# Side-chain changes in a nanobody designed against a DUF5071 protein

The target was a DUF5071 domain-containing protein from Paenibacillus.

Target sequence: MNLRGYLPKDKMDLEGVAHLKTLSSNELIPLIPDLIEWLQDINWPVASELSKLLMPMEDELIPHIKEIVNSNDSQWKYCILSNLVRNFTTRNKVRLKDELMRLSNNPNNEDIKEEIDNLAKEILNSMD

Starting nanobody, numbered sequentially along the chain: EVQLVESGGGLVQAGGSLRLSCVASGISSLSDTMAWYRQPPGNERDWVATIRGDRTYYADSVKGRFTVSRDNAKNTLYLQMNSLEPEDTATYYCWDVDLRIWGQGTLVTVSS

This is the structural model for those sequences.
């Protein structure tokens, strides 16, 4: 079966996410760019379950997270920070420290509206 | 029958460079998403880089030193490895994400 056939069919496809759980980490890692797009809105039912699926791959998520937090999509940033980065080990939170400080100290208007600055401060404070 | 064959591995001194190739046969074009992995001696296979369309993604340990690219006309995936370190010693595998196919691997040994 083609691995793209395991991708969720829509934001409600929790059964599709359950099928993804049968894949190994080596199979999931190259799919991260496709999977992380389903974390664009924290209110999507698949976002919570996909976040749990992705959590063991903190190291491999870092480059993708850096791209997202430097983008203009504040809802995506919120979901990534809330469902993934907040739950990272301190070691991996430190790898995102520059990005978190930028979001905390220099948010744009949409970031403030979505409380990205407050969330970034919370995560920075948890590194103590 | 689809096959991936890596080449370009060998022994190189620390600080040196190598370019790995992965040639695909039995298909008319590479899959949109291709990846490089490496397996250090006695360890698990680790992700190195992914190319998805025009986008490239790298493990932090190789970012800035390695570059993944491809030539669709030749059905070939490349990994340019610069500033090699002994910790880069591994068997390198290409991975076709869509077809779920591994290559046979090519050994890279970086001496100090």
């Amino acid at each position: 079966m083609n691995l793209r056939g395991y991708l969720p069919k829509d934001k409600m496809d929790l059964e599709g996410v359950a099928h993804l759980k049968t894949l190994s980490s080596n199979e999931l890692i190259p799919l991260i760019p496709d999977l992380i797009e389903w974390l664009q809105d924290i209110n999507w039912p698949v976002a919570s379950e996909l976040s749990k699926l992705l959590m063991p791959m903190e190291d491999e998520l870092i480059p993708h997270i850096k791209e997202i937090v430097n983008s203009n999509d504040s809802q995506w940033k919120y979901c990534i920070l809330s469902n993934l980065v907040r739950n990272f080990t301190t070691r991996n939170k430190v790898r995102l420290k520059d990005e978190l400080m930028r979001l905390s100290n220099n948010p744009n208007n949409e970031d403030i509206k979505e409380e990205i600055d407050n969330l970034a401060k919370e995560i920075l404070n948890s590194m103590d | 029958e689809v096959q991936l064959v890596e080449s370009g591995g060998g022994l190189v001194q620390a600080g040196g460079s190598l370019r790995l190739s992965c040639v695909a046969s039995g298909i008319s074009s590479l899959s949109d998403t291709m990846a490089w992995y490496r397996q250090p001696p006695g360890n698990e296979r680790d992700w190195v880089a992914t190319i998805r369309g025009d986008r490239t993604y790298y493990a932090d340990s190789v970012k800035g030193r390695f570059t993944v690219s491809r030539d669709n006309a030749k059905n070939t995936l490349y990994l340019q490895m610069n500033s090699l370190e002994p910790e880069d010693t591994a068997t390198y595998y290409c991975w076709d994400v869509d077809l779920r196919i591994w290559g046979q691997g090519t050994l890279v040994t970086v001496s100090s």

All structures and outcomes were computed predictions, and none was tested by experiment.

## CDR1 and the target's Pro30–Leu31 patch

The variant T33F, Y58V, L99Y ranked far higher than the starting design. In CDR1, Thr33 had hydrogen-bonded to target Arg4, whereas Phe33 lay against target Arg4, Pro30 and Leu31. Binder position 58 still only grazed target Pro63, and position 99 made no lasting contact. Elsewhere, binder Asp32 gained a salt bridge to target Arg4 and binder Trp95 met target Asn26 and Glu27, while contacts with target Glu60 and Glu37 were lost. Covering a nonpolar patch with a ring was a plausible source of the gain, although T33F was not tested alone. All three changes passed into the new incumbent.

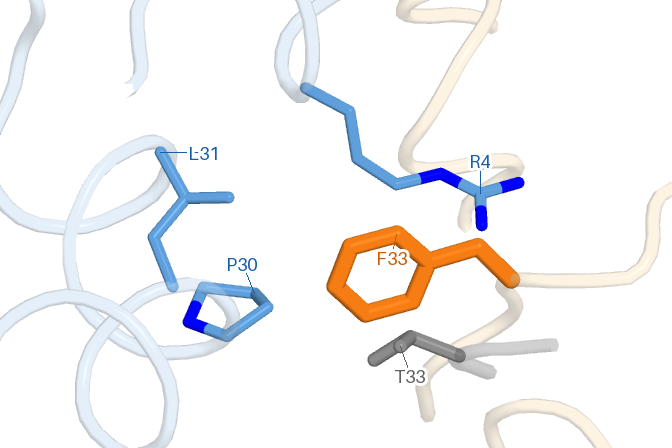
T33F beside target Arg4, Pro30 and Leu31, with the old side chain gray, the new one orange and target residues blue. In every panel, a dashed line is a polar contact in that particular model; only those that persist from model to model count as bonds in the text.

## Charged positions in CDR2 and CDR3

With R52E, D98F and R100W, the modelled interaction became much weaker. The incumbent's Arg52, Asp98 and Arg100 had formed salt bridges with target Asp34, Arg4 and Glu27, respectively. The variant could not be placed reliably on the target, so the loss of these charge pairs was only a possible explanation.

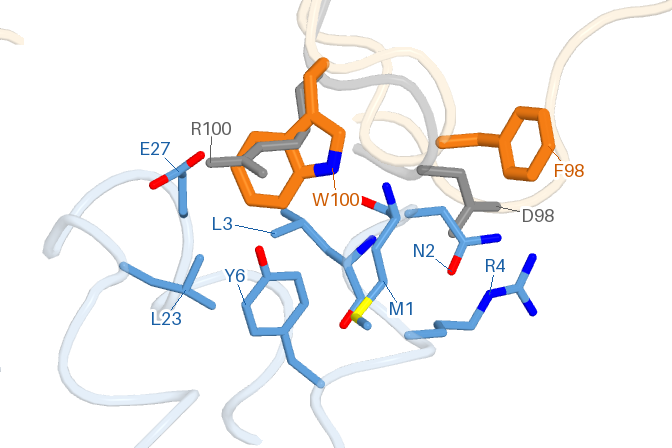
R100W and D98F, overlaid on the incumbent's pose, near target Leu3, Arg4 and Glu27.

Combining R52E, Y57K and R100Y also gave a far lower rank, and no dependable binding geometry. Binder Glu52 would have faced the like charge of target Asp34, and lysine removed the binder's Tyr57 ring from target Pro33 and His64. The part played by R100Y could not be separated from these.

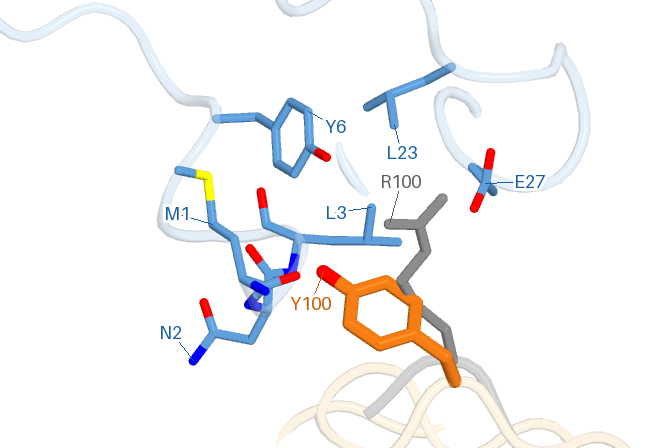
R100Y, overlaid on the incumbent's pose, near target Met1, Leu3 and Glu27.

The variant R52Y, Y99G, R100D ranked far lower. Its placement was uncertain, but it gave up the positive charge next to target Asp34 and put an acid where the incumbent met target Glu27. Binder Tyr99 had no stable contact to lose, although glycine might have loosened CDR3.

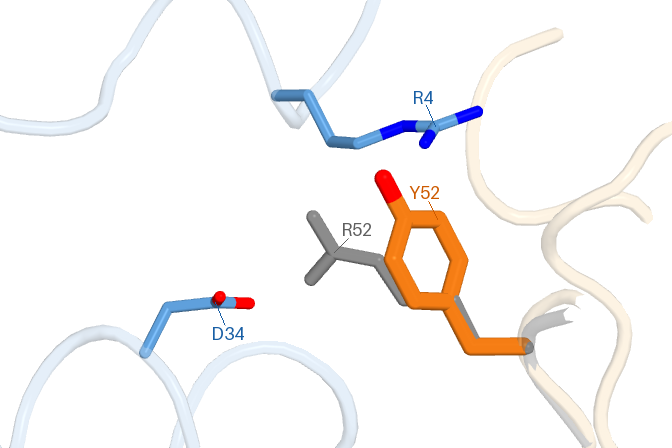
R52Y, overlaid on the incumbent's pose, near target Arg4 and Asp34.

## The surface around target Pro30 and Pro33

R52Q, Y57H and W95Q together weakened the modelled interaction. Binder His57 preserved the packing against target Pro33 and His64, but neutral Gln52 of the binder only brushed target Arg4 and Asp34. In CDR3, Trp95 had spread across target Leu3, Asn26, Glu27 and Pro30, whereas glutamine scarcely reached Pro30. The missing salt bridge and the missing indole surface could both have contributed.

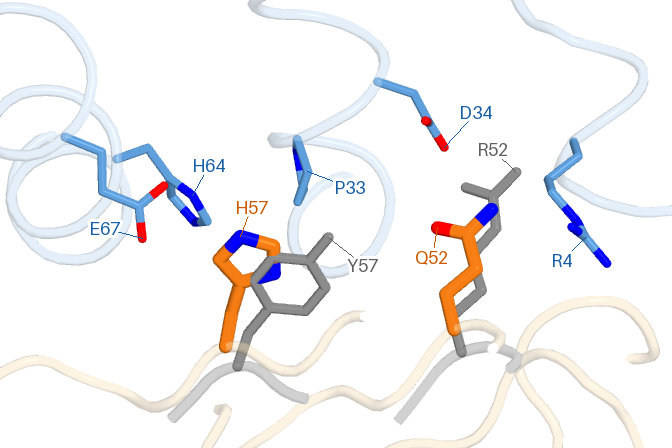
Y57H and R52Q with target Arg4, Pro33, Asp34 and His64.

A much lower rank followed Y57N, V58F and V97S. Binder Tyr57 had rested on target Pro33 and His64, and binder Val97 on target Leu3 and Pro30. Small polar side chains probably suited these largely nonpolar surfaces poorly, though no trustworthy complex emerged to confirm it.

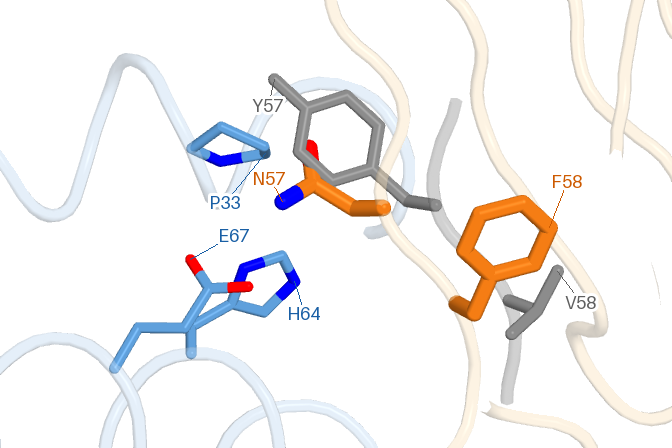
Y57N and V58F with target Pro33, His64 and Glu67.

The changes D32Q, F33Y and D98E made the modelled interaction far weaker. Binder Gln32 lost the salt bridge to target Arg4, and binder Tyr33 hydrogen-bonded to target Asp34 but left Pro30. The binder's longer Glu98 still paired with target Arg4, yet lacked the main-chain hydrogen bond to target Leu3. Binder Trp95 also withdrew from target Asn26 and Glu27. New packing by binder Trp47, Thr50 and Arg52 apparently did not compensate, suggesting that even conservative changes could disturb the fit.

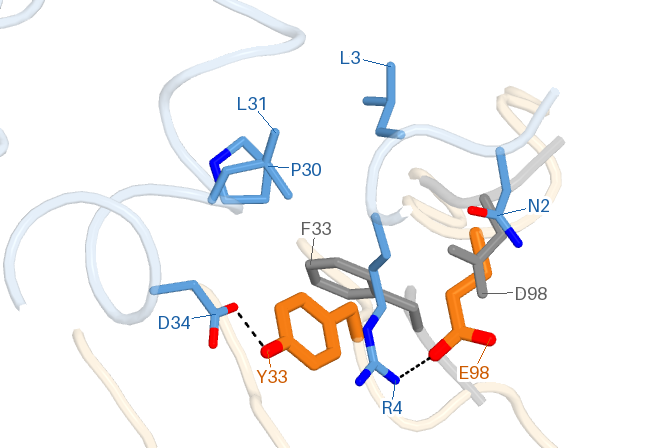
F33Y and D98E with target Leu3, Arg4, Pro30 and Asp34.

The variant F33Q, Y57W, W95K ranked far below the incumbent and had no well-defined position on the target. Binder Phe33 and Trp95 had both touched target Pro30, which flexible polar chains would probably cover less well. Whether tryptophan fitted at binder position 57 remained unknown.

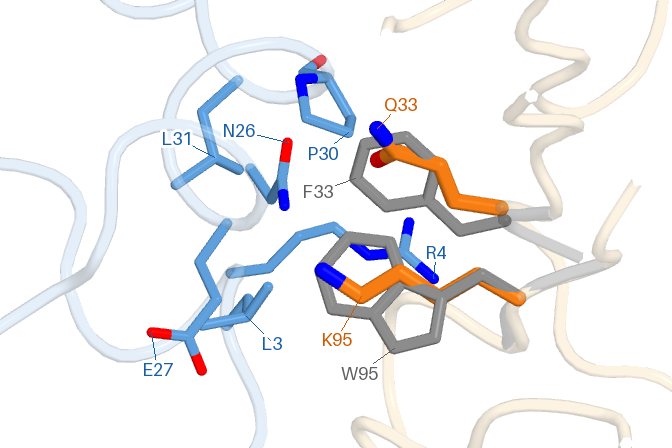
F33Q and W95K, overlaid on the incumbent's pose, near target Leu3, Glu27, Pro30 and Leu31.

With T50N, V97L and R100K, the rank again fell sharply. In the incumbent, Thr50 had skimmed target Pro30, Val97 had sat against target Leu3 and Pro30, and Arg100 had paired with target Glu27. Leucine kept the hydrophobicity and lysine the charge, so shape may have mattered, but the complex was too uncertain for contacts to explain the result.

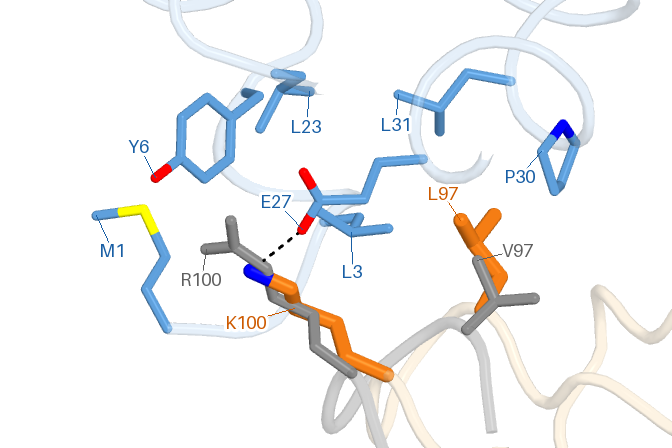
R100K and V97L with target Leu3, Glu27 and Pro30.

F33H, R52K and V58Y produced a much weaker modelled interaction. Binder Lys52 retained the salt bridge to target Asp34, and binder Tyr58 made no persistent contact. Binder His33 hydrogen-bonded to the backbone of target Pro30 and stayed against Leu31, but no longer packed against Arg4 or Pro30. Despite some new contacts elsewhere, binder Asp32 lost target Arg4, and binder Trp95 lost target Asn26 and Glu27. As with tyrosine, a more polar ring at position 33 may have traded useful packing for a hydrogen bond.

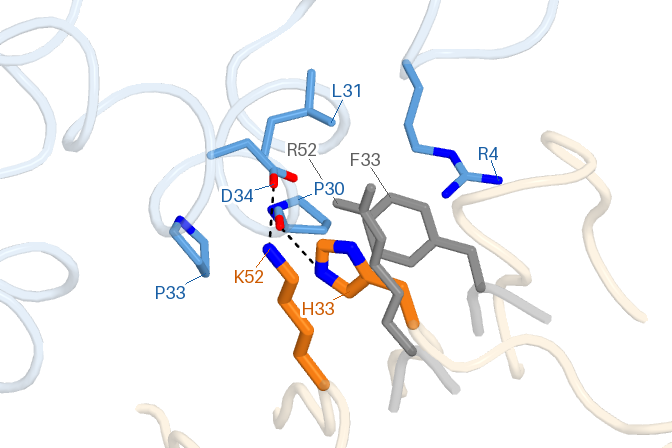
F33H and R52K with target Arg4, Pro30, Leu31 and Asp34.

## Partners of target Arg4, Glu27 and Asp34

The variant M34L, R52Y, R100D ranked far lower, with its orientation unresolved. Binder Met34 had not engaged the target. The other two changes had already appeared together in a low-ranking variant, which again suggested a poor charge match to target Asp34 and Glu27.

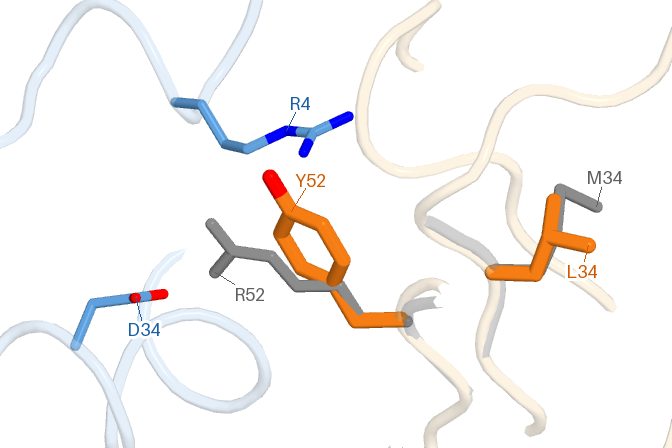
R52Y and M34L, overlaid on the incumbent's pose, with target Arg4 and Asp34.

The modelled interaction weakened greatly with T50L, Y57D and D98S. Binder Ser98 could not supply a charge for target Arg4, and binder Asp57 offered no ring to target Pro33 and His64. Either loss might have mattered, as might added bulk at binder position 50, but the new contacts could not be assigned.

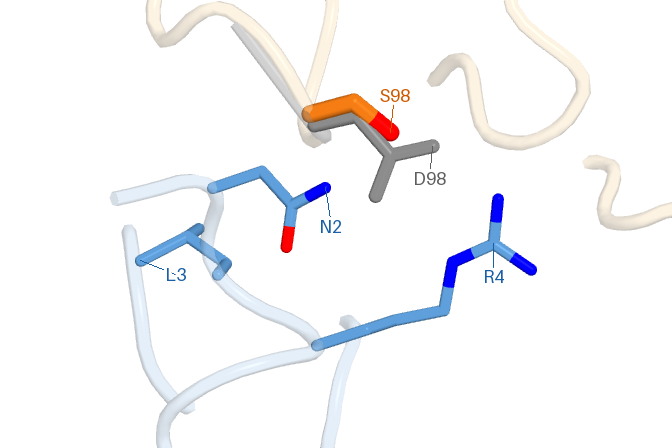
D98S, overlaid on the incumbent's pose, near target Asn2, Leu3 and Arg4.

F33Y, R52F and V58A likewise lowered the rank by a wide margin and left the binding mode unclear. Possible causes included the added hydroxyl near target Pro30 and Leu31, and an uncharged ring where binder Arg52 had paired with target Asp34.

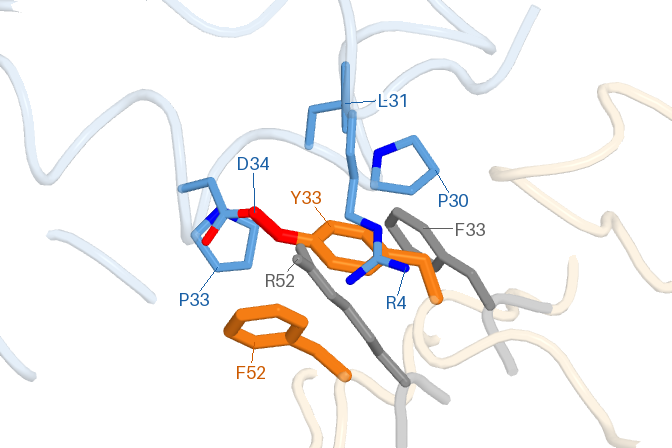
F33Y and R52F with target Pro30, Leu31 and Asp34.

The variant R52D, D54S, R100D ranked far lower. Binder Asp54 had made no regular contact, whereas both arginines had paired with target acids. Repulsion from target Asp34 and Glu27 was a reasonable inference, though there was no reliable complex to inspect.

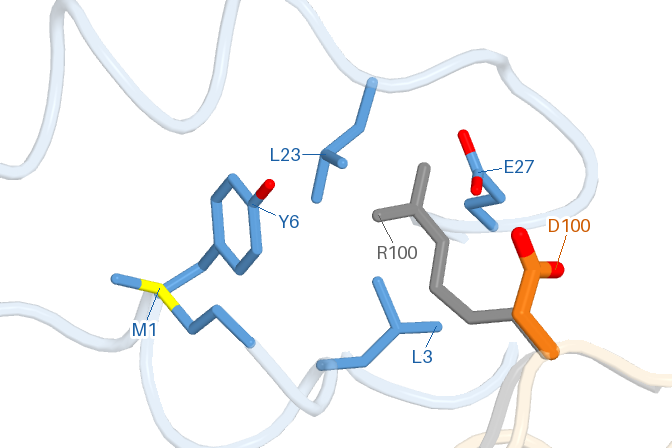
R100D, overlaid on the incumbent's pose, near target Leu3 and Glu27.

With V58A, D98E and R100K, the modelled interaction was much weaker, and the nanobody found no convincing placement. Every charge was preserved, hinting that side-chain length and shape mattered opposite target Leu3, Arg4 and Glu27. An effect of trimming binder Val58 could not be excluded.

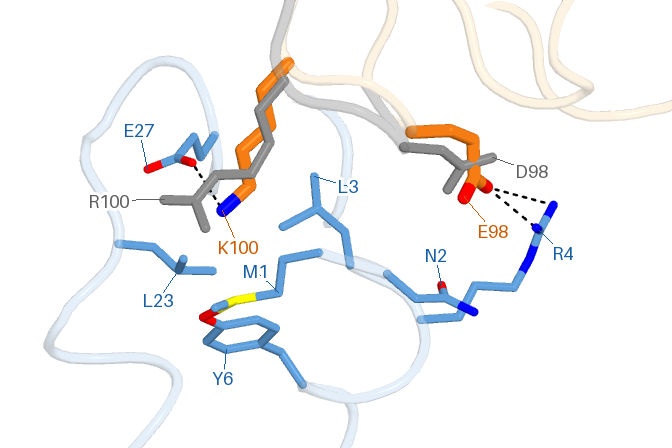
R100K and D98E with target Leu3, Arg4 and Glu27.

## CDR3 position 100 and the target's N terminus

The combination F33Y, R52Y, R100Y ranked far lower. It altered the ring against target Pro30 and removed the binder's salt bridges to target Asp34 and Glu27. No credible arrangement was predicted, so the loss could not be divided among the three tyrosines.

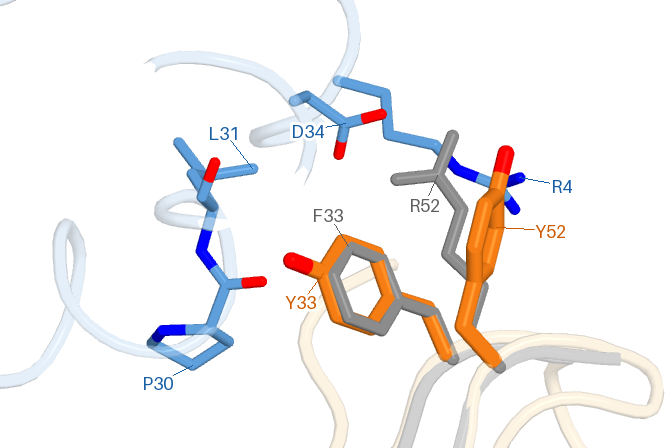
F33Y and R52Y, overlaid on the incumbent's pose, near target Arg4, Pro30, Leu31 and Asp34.

The combination M34L, Y57F, R100Y ranked higher. Binder Arg100 had touched target Leu3 and formed a salt bridge with Glu27; tyrosine instead lay against target Met1, Leu3 and Glu27 and hydrogen-bonded to Glu27. Binder Phe57 maintained the packing against target Pro33 and His64 without a hydroxyl, and binder Leu34 made no sustained contact. Binder Asp32 lost its salt bridge to target Arg4, and binder Trp95 left target Asn26. Broader packing with a retained polar link at position 100 could explain the gain, but the change was not isolated, and it had appeared in much lower-ranking variants that also replaced binder Arg52. This variant became the incumbent.

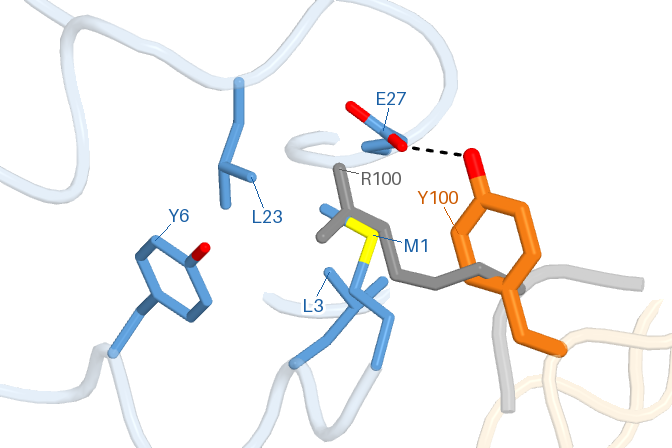
R100Y with target Met1, Leu3 and Glu27.

Applied to that incumbent, F33L, F57I and Y100F weakened the modelled interaction. Binder Leu33 kept target Arg4 and Pro30 but missed Leu31, while binder Ile57 exchanged target Pro33 and His64 for Pro63. Binder Phe100 lay against target Leu3 and Leu23, losing Met1 and the hydrogen bond to Glu27. New contacts from binder Trp47, Thr50 and Arg52 seemingly did not offset the removal of two rings and a hydroxyl.

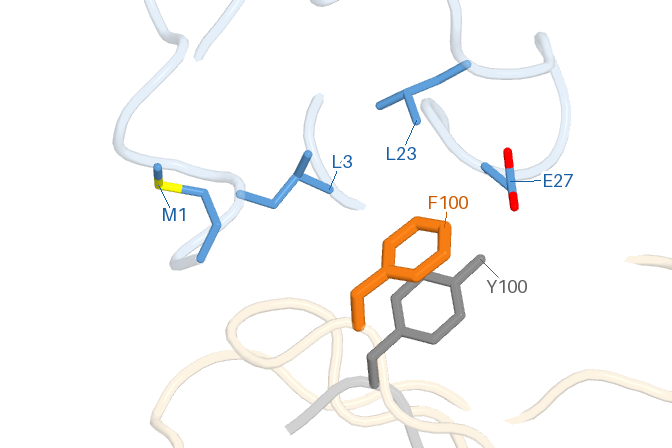
Y100F with target Met1, Leu3, Leu23 and Glu27.

## The interface as a whole

The best design carried T33F, M34L, Y57F, Y58V, L99Y and R100Y. It ranked far higher than the start, and its interface was predicted with moderate confidence.

Final nanobody: EVQLVESGGGLVQAGGSLRLSCVASGISSLSDFLAWYRQPPGNERDWVATIRGDRTFVADSVKGRFTVSRDNAKNTLYLQMNSLEPEDTATYYCWDVDYYIWGQGTLVTVSS

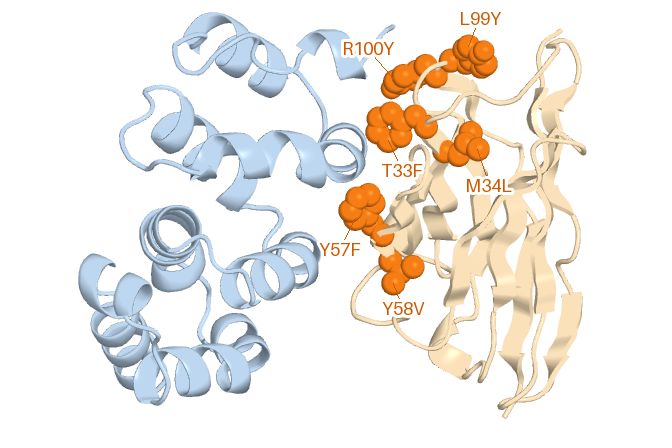
The final complex, with the target pale blue, the binder pale orange and side chains differing from the start shown as orange spheres.

Because changes always came in groups, preferences at single positions remained inferences. The predictions favored nonpolar cover for target Leu3, Pro30 and Leu31, shared among binder Phe33, Trp95 and Val97. They also favored phenylalanine or tyrosine at binder position 57, against target Pro33 and His64, and a tyrosine at position 100 that could both pack against the target's N terminus and hydrogen-bond to its Glu27.

Complementary charges surrounded this packing: binder Arg52 with target Asp34, and binder Asp98 with target Arg4. In the framework, which was never varied, Tyr37 met target Asn26, Trp47 met target Ile29, and Asp60 paired with target Lys66 and Arg95.

Every variant that replaced binder Phe33, Arg52, Trp95, Val97 or Asp98 ranked lower, even when the replacement was similar. The predictions therefore favored keeping those side chains, and avoiding acids opposite target Asp34 and Glu27, non-aromatic residues at binder position 57, and polar substitutes over target Pro30.